Designing a helical minibinder against the ribosomal silencing factor RsfS

A binder for this site on RsfS, the ribosomal silencing factor from Actinomycetota, faces a mixed surface. Aromatic and aliphatic side chains lie beside charged residues and exposed loop backbone. Covering the nonpolar groups is favorable, but polar groups that lose their water need new partners. All structures and binding effects described here are predicted by computation, and none has been measured in a laboratory.

The target sequence is: MSGEEPAVRHSPGRSGEEITREMAETAAGAANAMFGRETTLIDLRGLVSYADYFVVTSAETDRQTRRIAEEVIDRMAEKGYRPRSRRVDGESPWISLDYLDVVVHIFTDEARDYYRLESLWRSAPQERWEG

The 63-residue starting binder is: QRPLTKEEFKFLFQSQQALRAIKYKVEDAVEAGGAEAERLLREVERNIAELRELIREFRRSLQ

Predicted complex (target, then binder):
């Protein structure tokens, strides 16, 4: 009893790395739930400082990319995460959802092949997300 | 209108990544204050250094 500390009003929280990993996994899972293709996490930590993860996914049409984006936004909001920037209006072959440390890139299949964004970080660990 | 070269695309995209991170971290630093602001400002300094290196690389490609 004499060594008891006051209740910690702020529990040791999850580390920033645990939070950004959860964000990346949540976004990737949402993409897969809306039939995203070849959803991939790119781990940027230690290579650049402007983001921890990119989440890359694709679909056949602009309409499907918009539906994926909307599902990601909804699932992330359920966990309390809001994008700092989003472009989901109209048809777009490349939508990005910017959560600062995690950025979600949603392409049509054709745009993904054209831009080959993943090739900019060939040295980064890249993980196909199955969940 | 014209297609970007690979070098132009790399420069634009990676610079935009650094710039958006700088913007949001500056905003967050002002809002947070204290030790969190100091942590964010150190990250901003790293983002700036990355942008400076991107600029040097792109300038060399203009030769």
């Amino acid at each position: 009893m004499s060594g008891e500390e006051p209740a910690v009003r702020h529990s040791p929280g999850r580390s920033g790395e645990e939070i950004t990993r959860e964000m990346a996994e949540t976004a990737a899972g949402a993409a897969n739930a809306m039939f995203g293709r070849e959803t991939t996490l790119i781990d940027l930590r230690g290579l650049v400082s402007y983001a921890d993860y990119f989440v890359v996914t694709s679909a056949e049409t602009d309409r499907q990319t918009r539906r994926i984006a909307e599902e990601v936004i909804d699932r992330m909001a359920e966990k309390g995460y809001r994008p700092r920037s989003r472009r989901v209006d109209g048809e777009s072959p490349w939508i990005s959802l910017d959560y600062l440390d995690v950025v979600v890139h949603i392409f049509t299949d054709e745009a993904r092949d054209y831009y080959r964004l993943e090739s900019l970080w060939r040295s980064a660990p890249q993980e196909r997300w199955e969940g | 209108q014209r297609p970007l070269t690979k070098e132009e695309f790399k420069f634009l995209f990676q610079s935009q990544q650094a710039l958006r991170a700088i913007k949001y971290k500056v905003e967050d630093a002002v809002e947070a204050g204290g030790a969190e602001a100091e942590r964010l400002l150190r990250e901003v300094e790293r983002n700036i250094a990355e942008l400076r290196e991107l600029i040097r690389e792109f300038r060399r490609s203009l030769q």

Helix 1 of the binder supplies most of the starting interface. Its Phe9 and Phe13 rest in a hydrophobic patch around target Trp94 and Leu117, and its Gln17 and Ala21 meet target Tyr50. Farther along, binder Arg20 and Asp28 form salt bridges with target Asp98 and Arg84, respectively. From helix 2, Asn47 and Glu50 hydrogen bond to Ser49 in a target loop. All mutations are in the binder, and each mutant is built on, and compared with, the best design so far.

1. Phe9Tyr/Gln17Asp/Asp28His has far lower predicted affinity than the starting design. The mutant cannot be placed reliably on the target, so its contacts are unknown. Plausible costs include a hydroxyl in the patch around target Trp94, a charge against target Tyr50 and Phe54, and the missing acidic partner for target Arg84.

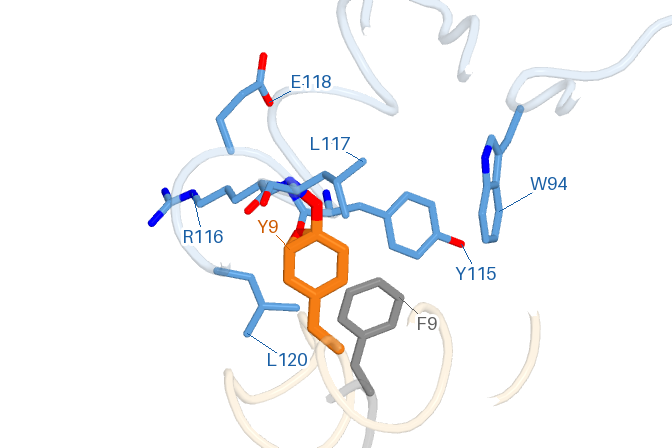
Phe9Tyr is shown with the old side chain in gray, the new one in orange, and target residues including Trp94, Tyr115 and Leu117 in blue. In every panel, a dashed line is a polar contact in that particular model; the text goes by what most predictions agree on, which may be fewer bonds.

2. Gln14Met/Ala21Ser/Glu43Ile is predicted to destabilize the complex greatly. Binder positions 14 and 43 only graze the target before and after, and Ser21 meets target Tyr50 as alanine did. Elsewhere, binder Tyr24 loses its hydrogen bond to the backbone of target Arg84, but the contacts do not clearly explain so large an effect.

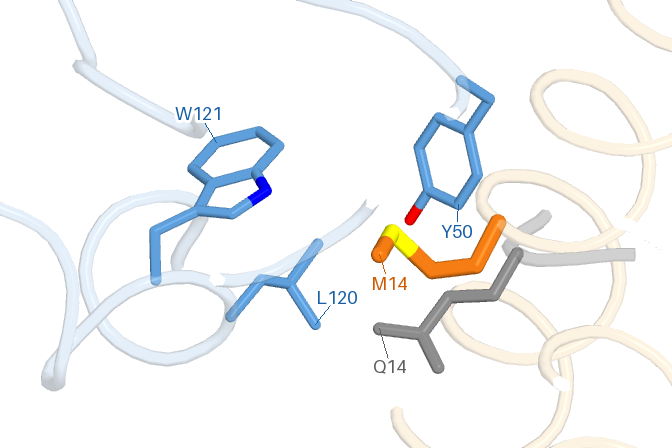
Gln14Met is shown near target Tyr50, Leu120 and Trp121.

3. With Phe9Ala/Tyr24Asp/Asp28Tyr, predicted affinity is much lower. Binder Ala9 no longer reaches target Trp94 or Leu117, and the new Asp24 sits near the like charge of target Asp98. Binder Tyr28 lies against target Arg84 but cannot form a salt bridge. Poorer burial and poorer charge pairing probably both contribute.

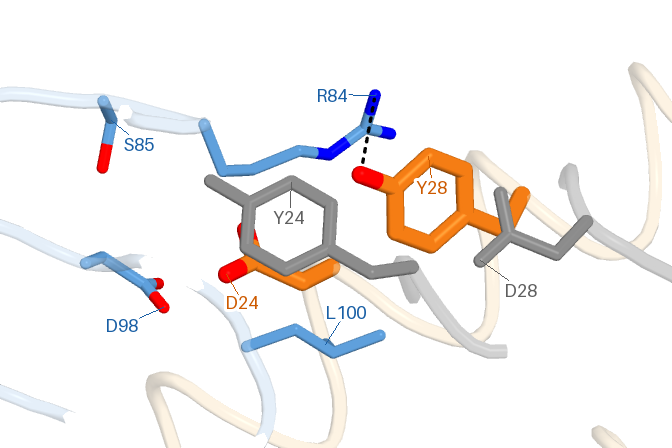
Tyr24Asp and Asp28Tyr appear with target Arg84, Ser85, Asp98 and Leu100.

4. Phe13Tyr/Asp28Leu/Asn47Ser is predicted to destabilize the complex. Binder Tyr13 keeps the old ring's contacts and adds a hydrogen bond to target His105, while binder Ser47 still bonds to target Ser49. Leucine at position 28, however, gives up the salt bridge to target Arg84. An added hydrogen bond need not offset such a loss, since its partners must first shed water.

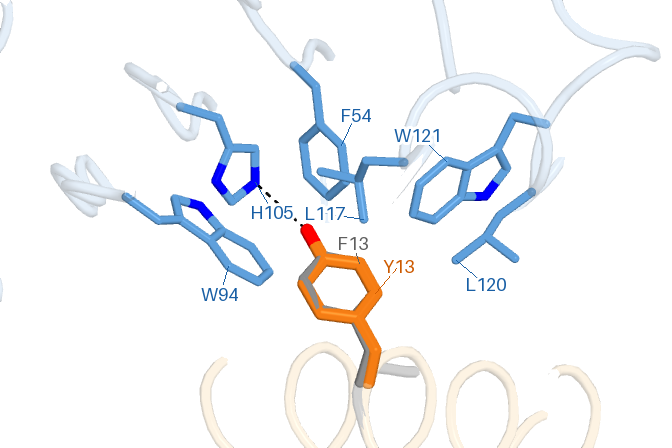
Phe13Tyr is shown among target Phe54, Trp94, His105 and Trp121.

5. For Ala18Ile/Lys25Tyr/Glu50Phe, predicted affinity is higher. On helix 1, Ile18 presses against target Tyr50, which alanine scarcely reached. Binder Tyr25 stays against target Leu100 and hydrogen bonds to target Asp101, whereas lysine bonded to the backbone of target Ser49. On helix 2, Phe50 trades the glutamate's hydrogen bonds for contact along target Val48, Ser49 and Tyr50. Fuller burial of this loop by both helices may explain the gain, and all three mutations are carried forward.

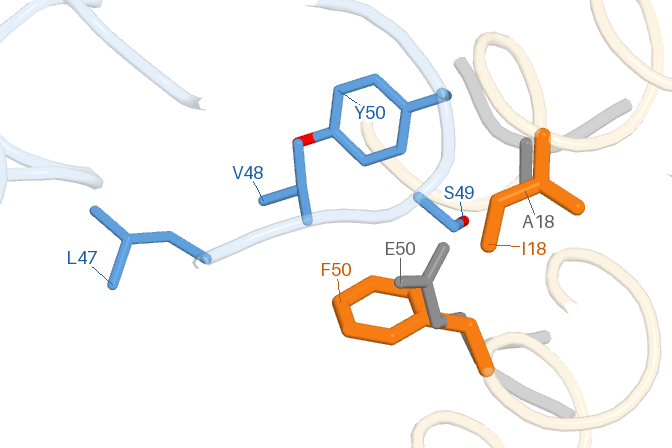
Glu50Phe and Ala18Ile are shown beside target Leu47, Val48, Ser49 and Tyr50.

6. Asp28Glu/Glu43Arg/Arg46Lys has lower predicted affinity than mutant 5, now the best design so far. Binder Arg43 gains salt bridges to target Asp52 and Asp101 and a hydrogen bond to the backbone of target Ser49. In exchange, binder Lys46 loses the arginine's bond to that backbone, and Glu28 loses the salt bridge to target Arg84. Conserving a charge evidently does not guarantee the geometry needed to use it.

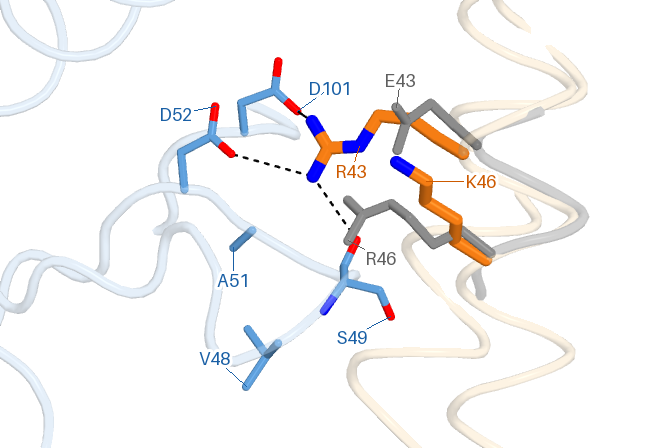
Glu43Arg and Arg46Lys appear with target Ser49, Asp52 and Asp101.

7. Phe13Leu/Ala21Phe/Tyr24Glu is predicted to destabilize the complex severely. Binder Leu13 retains contact with target Trp94 and Leu117 but loses the target's Phe54, His105 and Trp121. Binder Phe21 extends to target Ser49, and binder Glu24 pairs with target Arg84 as binder Asp28 loses that pairing. The binder shifts, perhaps because the aromatic pocket is underfilled while position 21 is crowded.

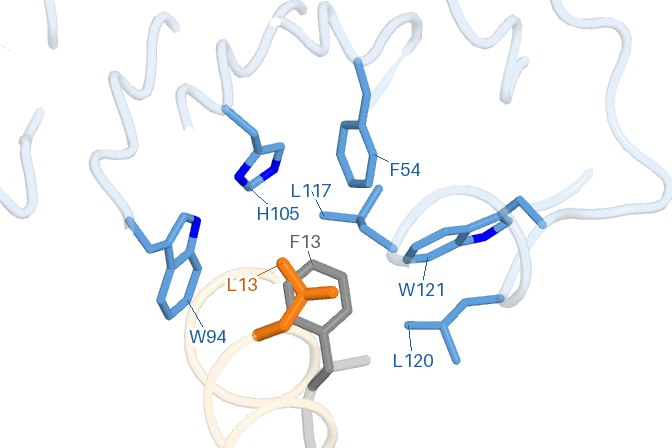
Phe13Leu is shown with target Phe54, Trp94, His105, Leu117 and Trp121.

8. Predicted affinity for Gln17Ile/Asp28Glu/Phe50Thr is far lower. Binder Ile17 adds contact with target Phe54, but neither Glu28 nor Thr50 of the binder engages the target consistently. The binder moves, and its Gln14 loses a hydrogen bond to target Tyr50. Releasing both target Arg84 and the Val48–Tyr50 loop probably outweighs any local gain.

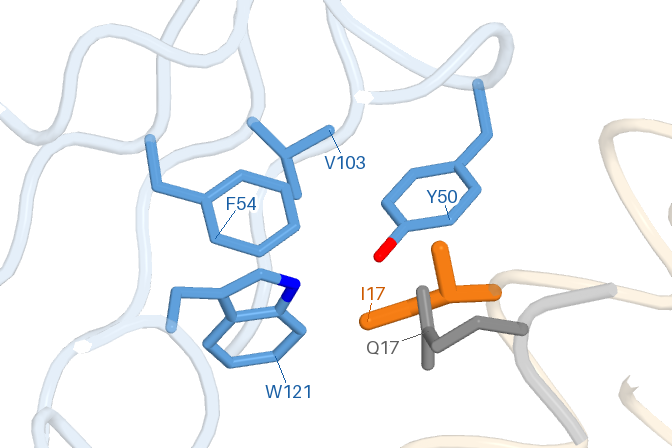
Gln17Ile appears near target Tyr50, Phe54, Val103 and Trp121.

9. Lys6Arg/Gln14Lys/Ile18Ala is predicted to destabilize the complex strongly. Binder Arg6, replacing a lysine near target Arg122, only brushes the target's Arg116, Ser119 and Leu120. Binder positions 14 and 18 both lose their close contact with target Tyr50, including the glutamine's hydrogen bond, and the binder changes position. Uncovering that tyrosine is a plausible cause.

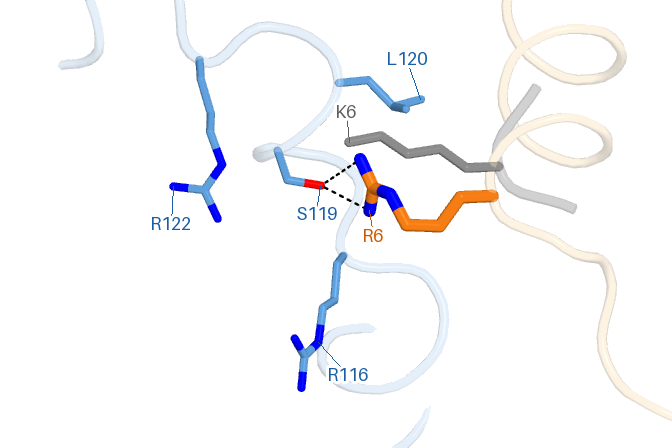
Lys6Arg is shown with target Arg116, Ser119, Leu120 and Arg122.

10. Lys6Arg/Gln17Met is predicted to stabilize the complex. Here binder Arg6 hydrogen bonds to target Ser119 and to the backbone of target Tyr115 and Arg116, despite the latter's positive charge. Binder Met17 keeps the glutamine's contact with target Tyr50 and also reaches target Phe54, offering both rings a flexible, nonpolar partner. Neither mutation is tested alone, and mutant 9 suggests that the arginine's bonds depend on the rest of the interface. Both are retained in the best design so far.

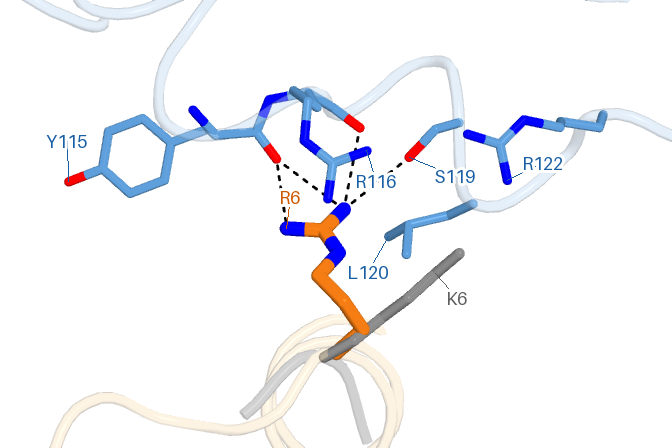
Lys6Arg is shown beside target Tyr115, Arg116 and Ser119.

11. Arg20Gln/Arg39Lys gives much lower predicted affinity than mutant 10. Binder Arg20 pairs with target Asp98 and hydrogen bonds to the backbone of target Tyr50 and Leu100, whereas glutamine bonds only to target Ser85. Because binder position 39 makes no lasting contact in either form, loss of this network is the likelier explanation, though it is not isolated.

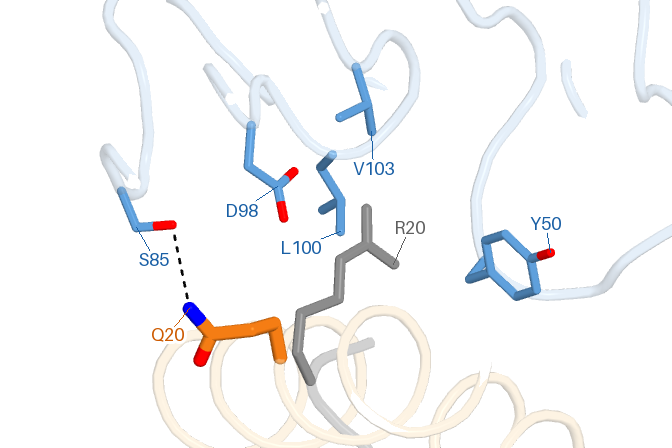
Arg20Gln appears with target Tyr50, Ser85, Asp98 and Leu100.

12. With Phe13Tyr/Ala21Trp/Glu31Lys, predicted affinity is far lower. Binder Tyr13 again bonds to target His105, binder Trp21 adds contact with target Leu100, and position 31 stays off the interface. On helix 2, Arg46 loses its hold on target Ser49. The bulky tryptophan may disturb the fit around this loop, and the new hydroxyl may be costly to bury.

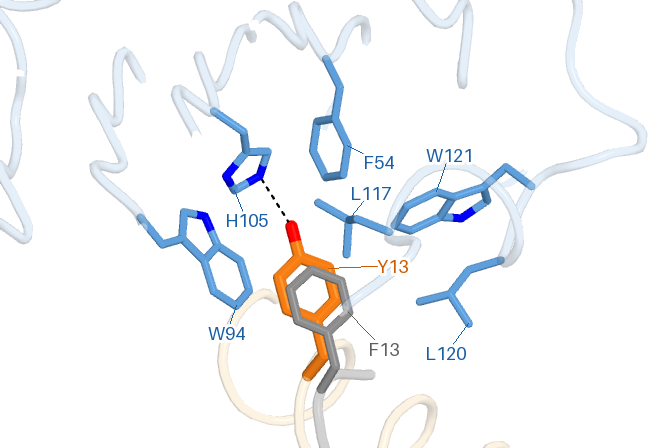
Phe13Tyr appears with target Phe54, Trp94, His105 and Leu117.

13. Tyr25Asn/Glu31Tyr is predicted to destabilize the complex greatly. The short Asn25 of the binder cannot reach target Leu100 as the tyrosine ring did, and binder Asn47 loses its bond to the backbone of target Ser49. Position 31 remains uninvolved, which suggests that covering the target leucine matters.

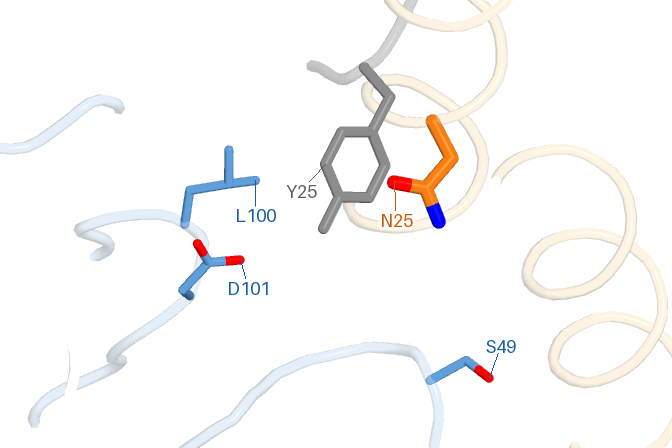
Tyr25Asn is shown near target Ser49, Leu100 and Asp101.

14. For Lys10Gln/Arg46Glu/Phe50Leu, predicted affinity is much lower. The binder shifts, and its Gln10 takes over the bonds to the backbone of target Tyr115 and Arg116 from binder Arg6. Binder Glu46 bonds to the side chain of target Ser49 instead of its backbone, while binder Leu50 no longer touches that serine. The new bonds seem merely to replace old ones, leaving the loop less well covered.

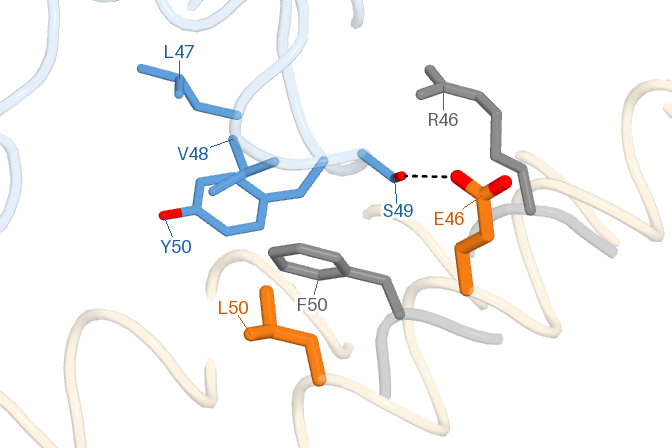
Phe50Leu and Arg46Glu appear beside target Leu47, Val48, Ser49 and Tyr50.

15. Glu27Tyr/Asn47Asp has lower predicted affinity. Binder Glu27 forms a salt bridge with target Arg84, whereas tyrosine finds no regular partner. Binder Asp47 keeps a bond to the side chain of target Ser49 but loses the one to its backbone, possibly because aspartate lacks the amide hydrogen-bond donor. Neighboring binder Arg46 also lets go of that serine.

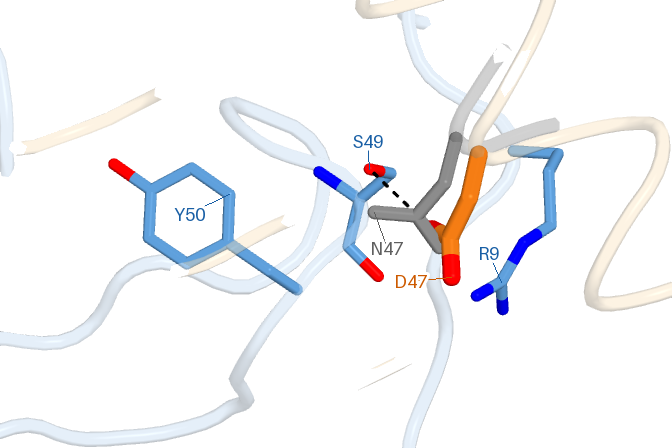
Asn47Asp is shown with target Arg9, Ser49 and Tyr50.

16. Glu27Met/Asn47Phe is predicted to destabilize the complex severely. Neither new side chain holds a contact, so their predecessors' links to target Arg84 and Ser49 disappear, and the binder settles differently. Nonpolar bulk appears to be a poor substitute for polar pairing at these positions.

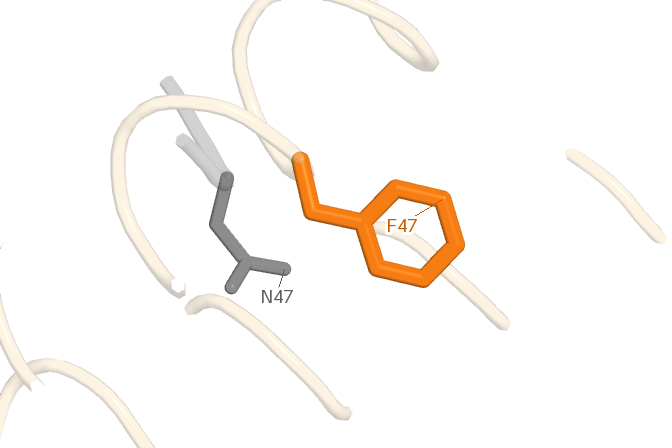
Asn47Phe is shown with the old binder superimposed on the new pose, and no target residue is near enough to draw.

17. Gln16Gly/Val26Thr leaves predicted affinity about the same. Neither helix 1 position has a persistent target contact before or after, which probably explains the tolerance, although glycine generally disfavors a helix. These mutations are not carried forward.

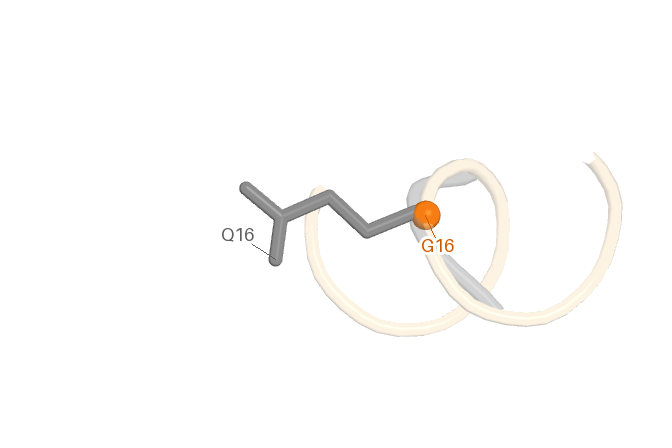
Gln16Gly is shown with no target residue close enough to include.

The best design overall is mutant 10, which carries Lys6Arg/Gln17Met/Ala18Ile/Lys25Tyr/Glu50Phe relative to the start. Its predicted affinity is far higher than that of the starting binder, and its interface is modelled with confidence.

Its sequence is: QRPLTREEFKFLFQSQMILRAIKYYVEDAVEAGGAEAERLLREVERNIAFLRELIREFRRSLQ

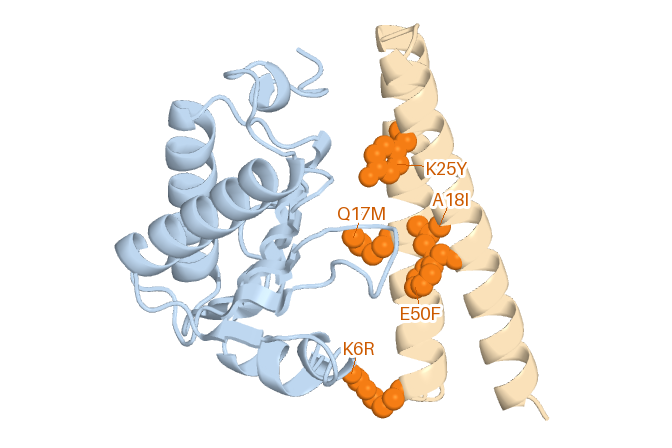
The whole final complex is shown with the target in pale blue, the binder in pale orange, and the side chains that differ from the start as orange spheres.

Because every mutant combines changes, the preferences of individual positions are inferences. The predictions favor a nonpolar face along helix 1, with phenylalanines at binder positions 9 and 13 in the patch around target Trp94. They favor surrounding target Tyr50 with the binder's flexible Met17, branched Ile18, small Ala21, aromatic Phe50 and hydrogen-bonding Gln14, and covering target Leu100 with binder Tyr24 and Tyr25.

Around this face, the predictions favor polar side chains of the proper length and shape. Binder Arg20 joins target Asp98 to nearby loop backbone, binder Glu27 and Asp28 pair with target Arg84, binder Arg46 and Asn47 hold target Ser49, and binder Arg6 reaches the backbone at target Tyr115 and Arg116. The predictions disfavor shrinking the interface aromatics, adding hydroxyls at positions 9 or 13, enlarging position 21, placing an acid at position 24, and replacing a well-placed polar side chain such as Asp28, even with one of the same charge.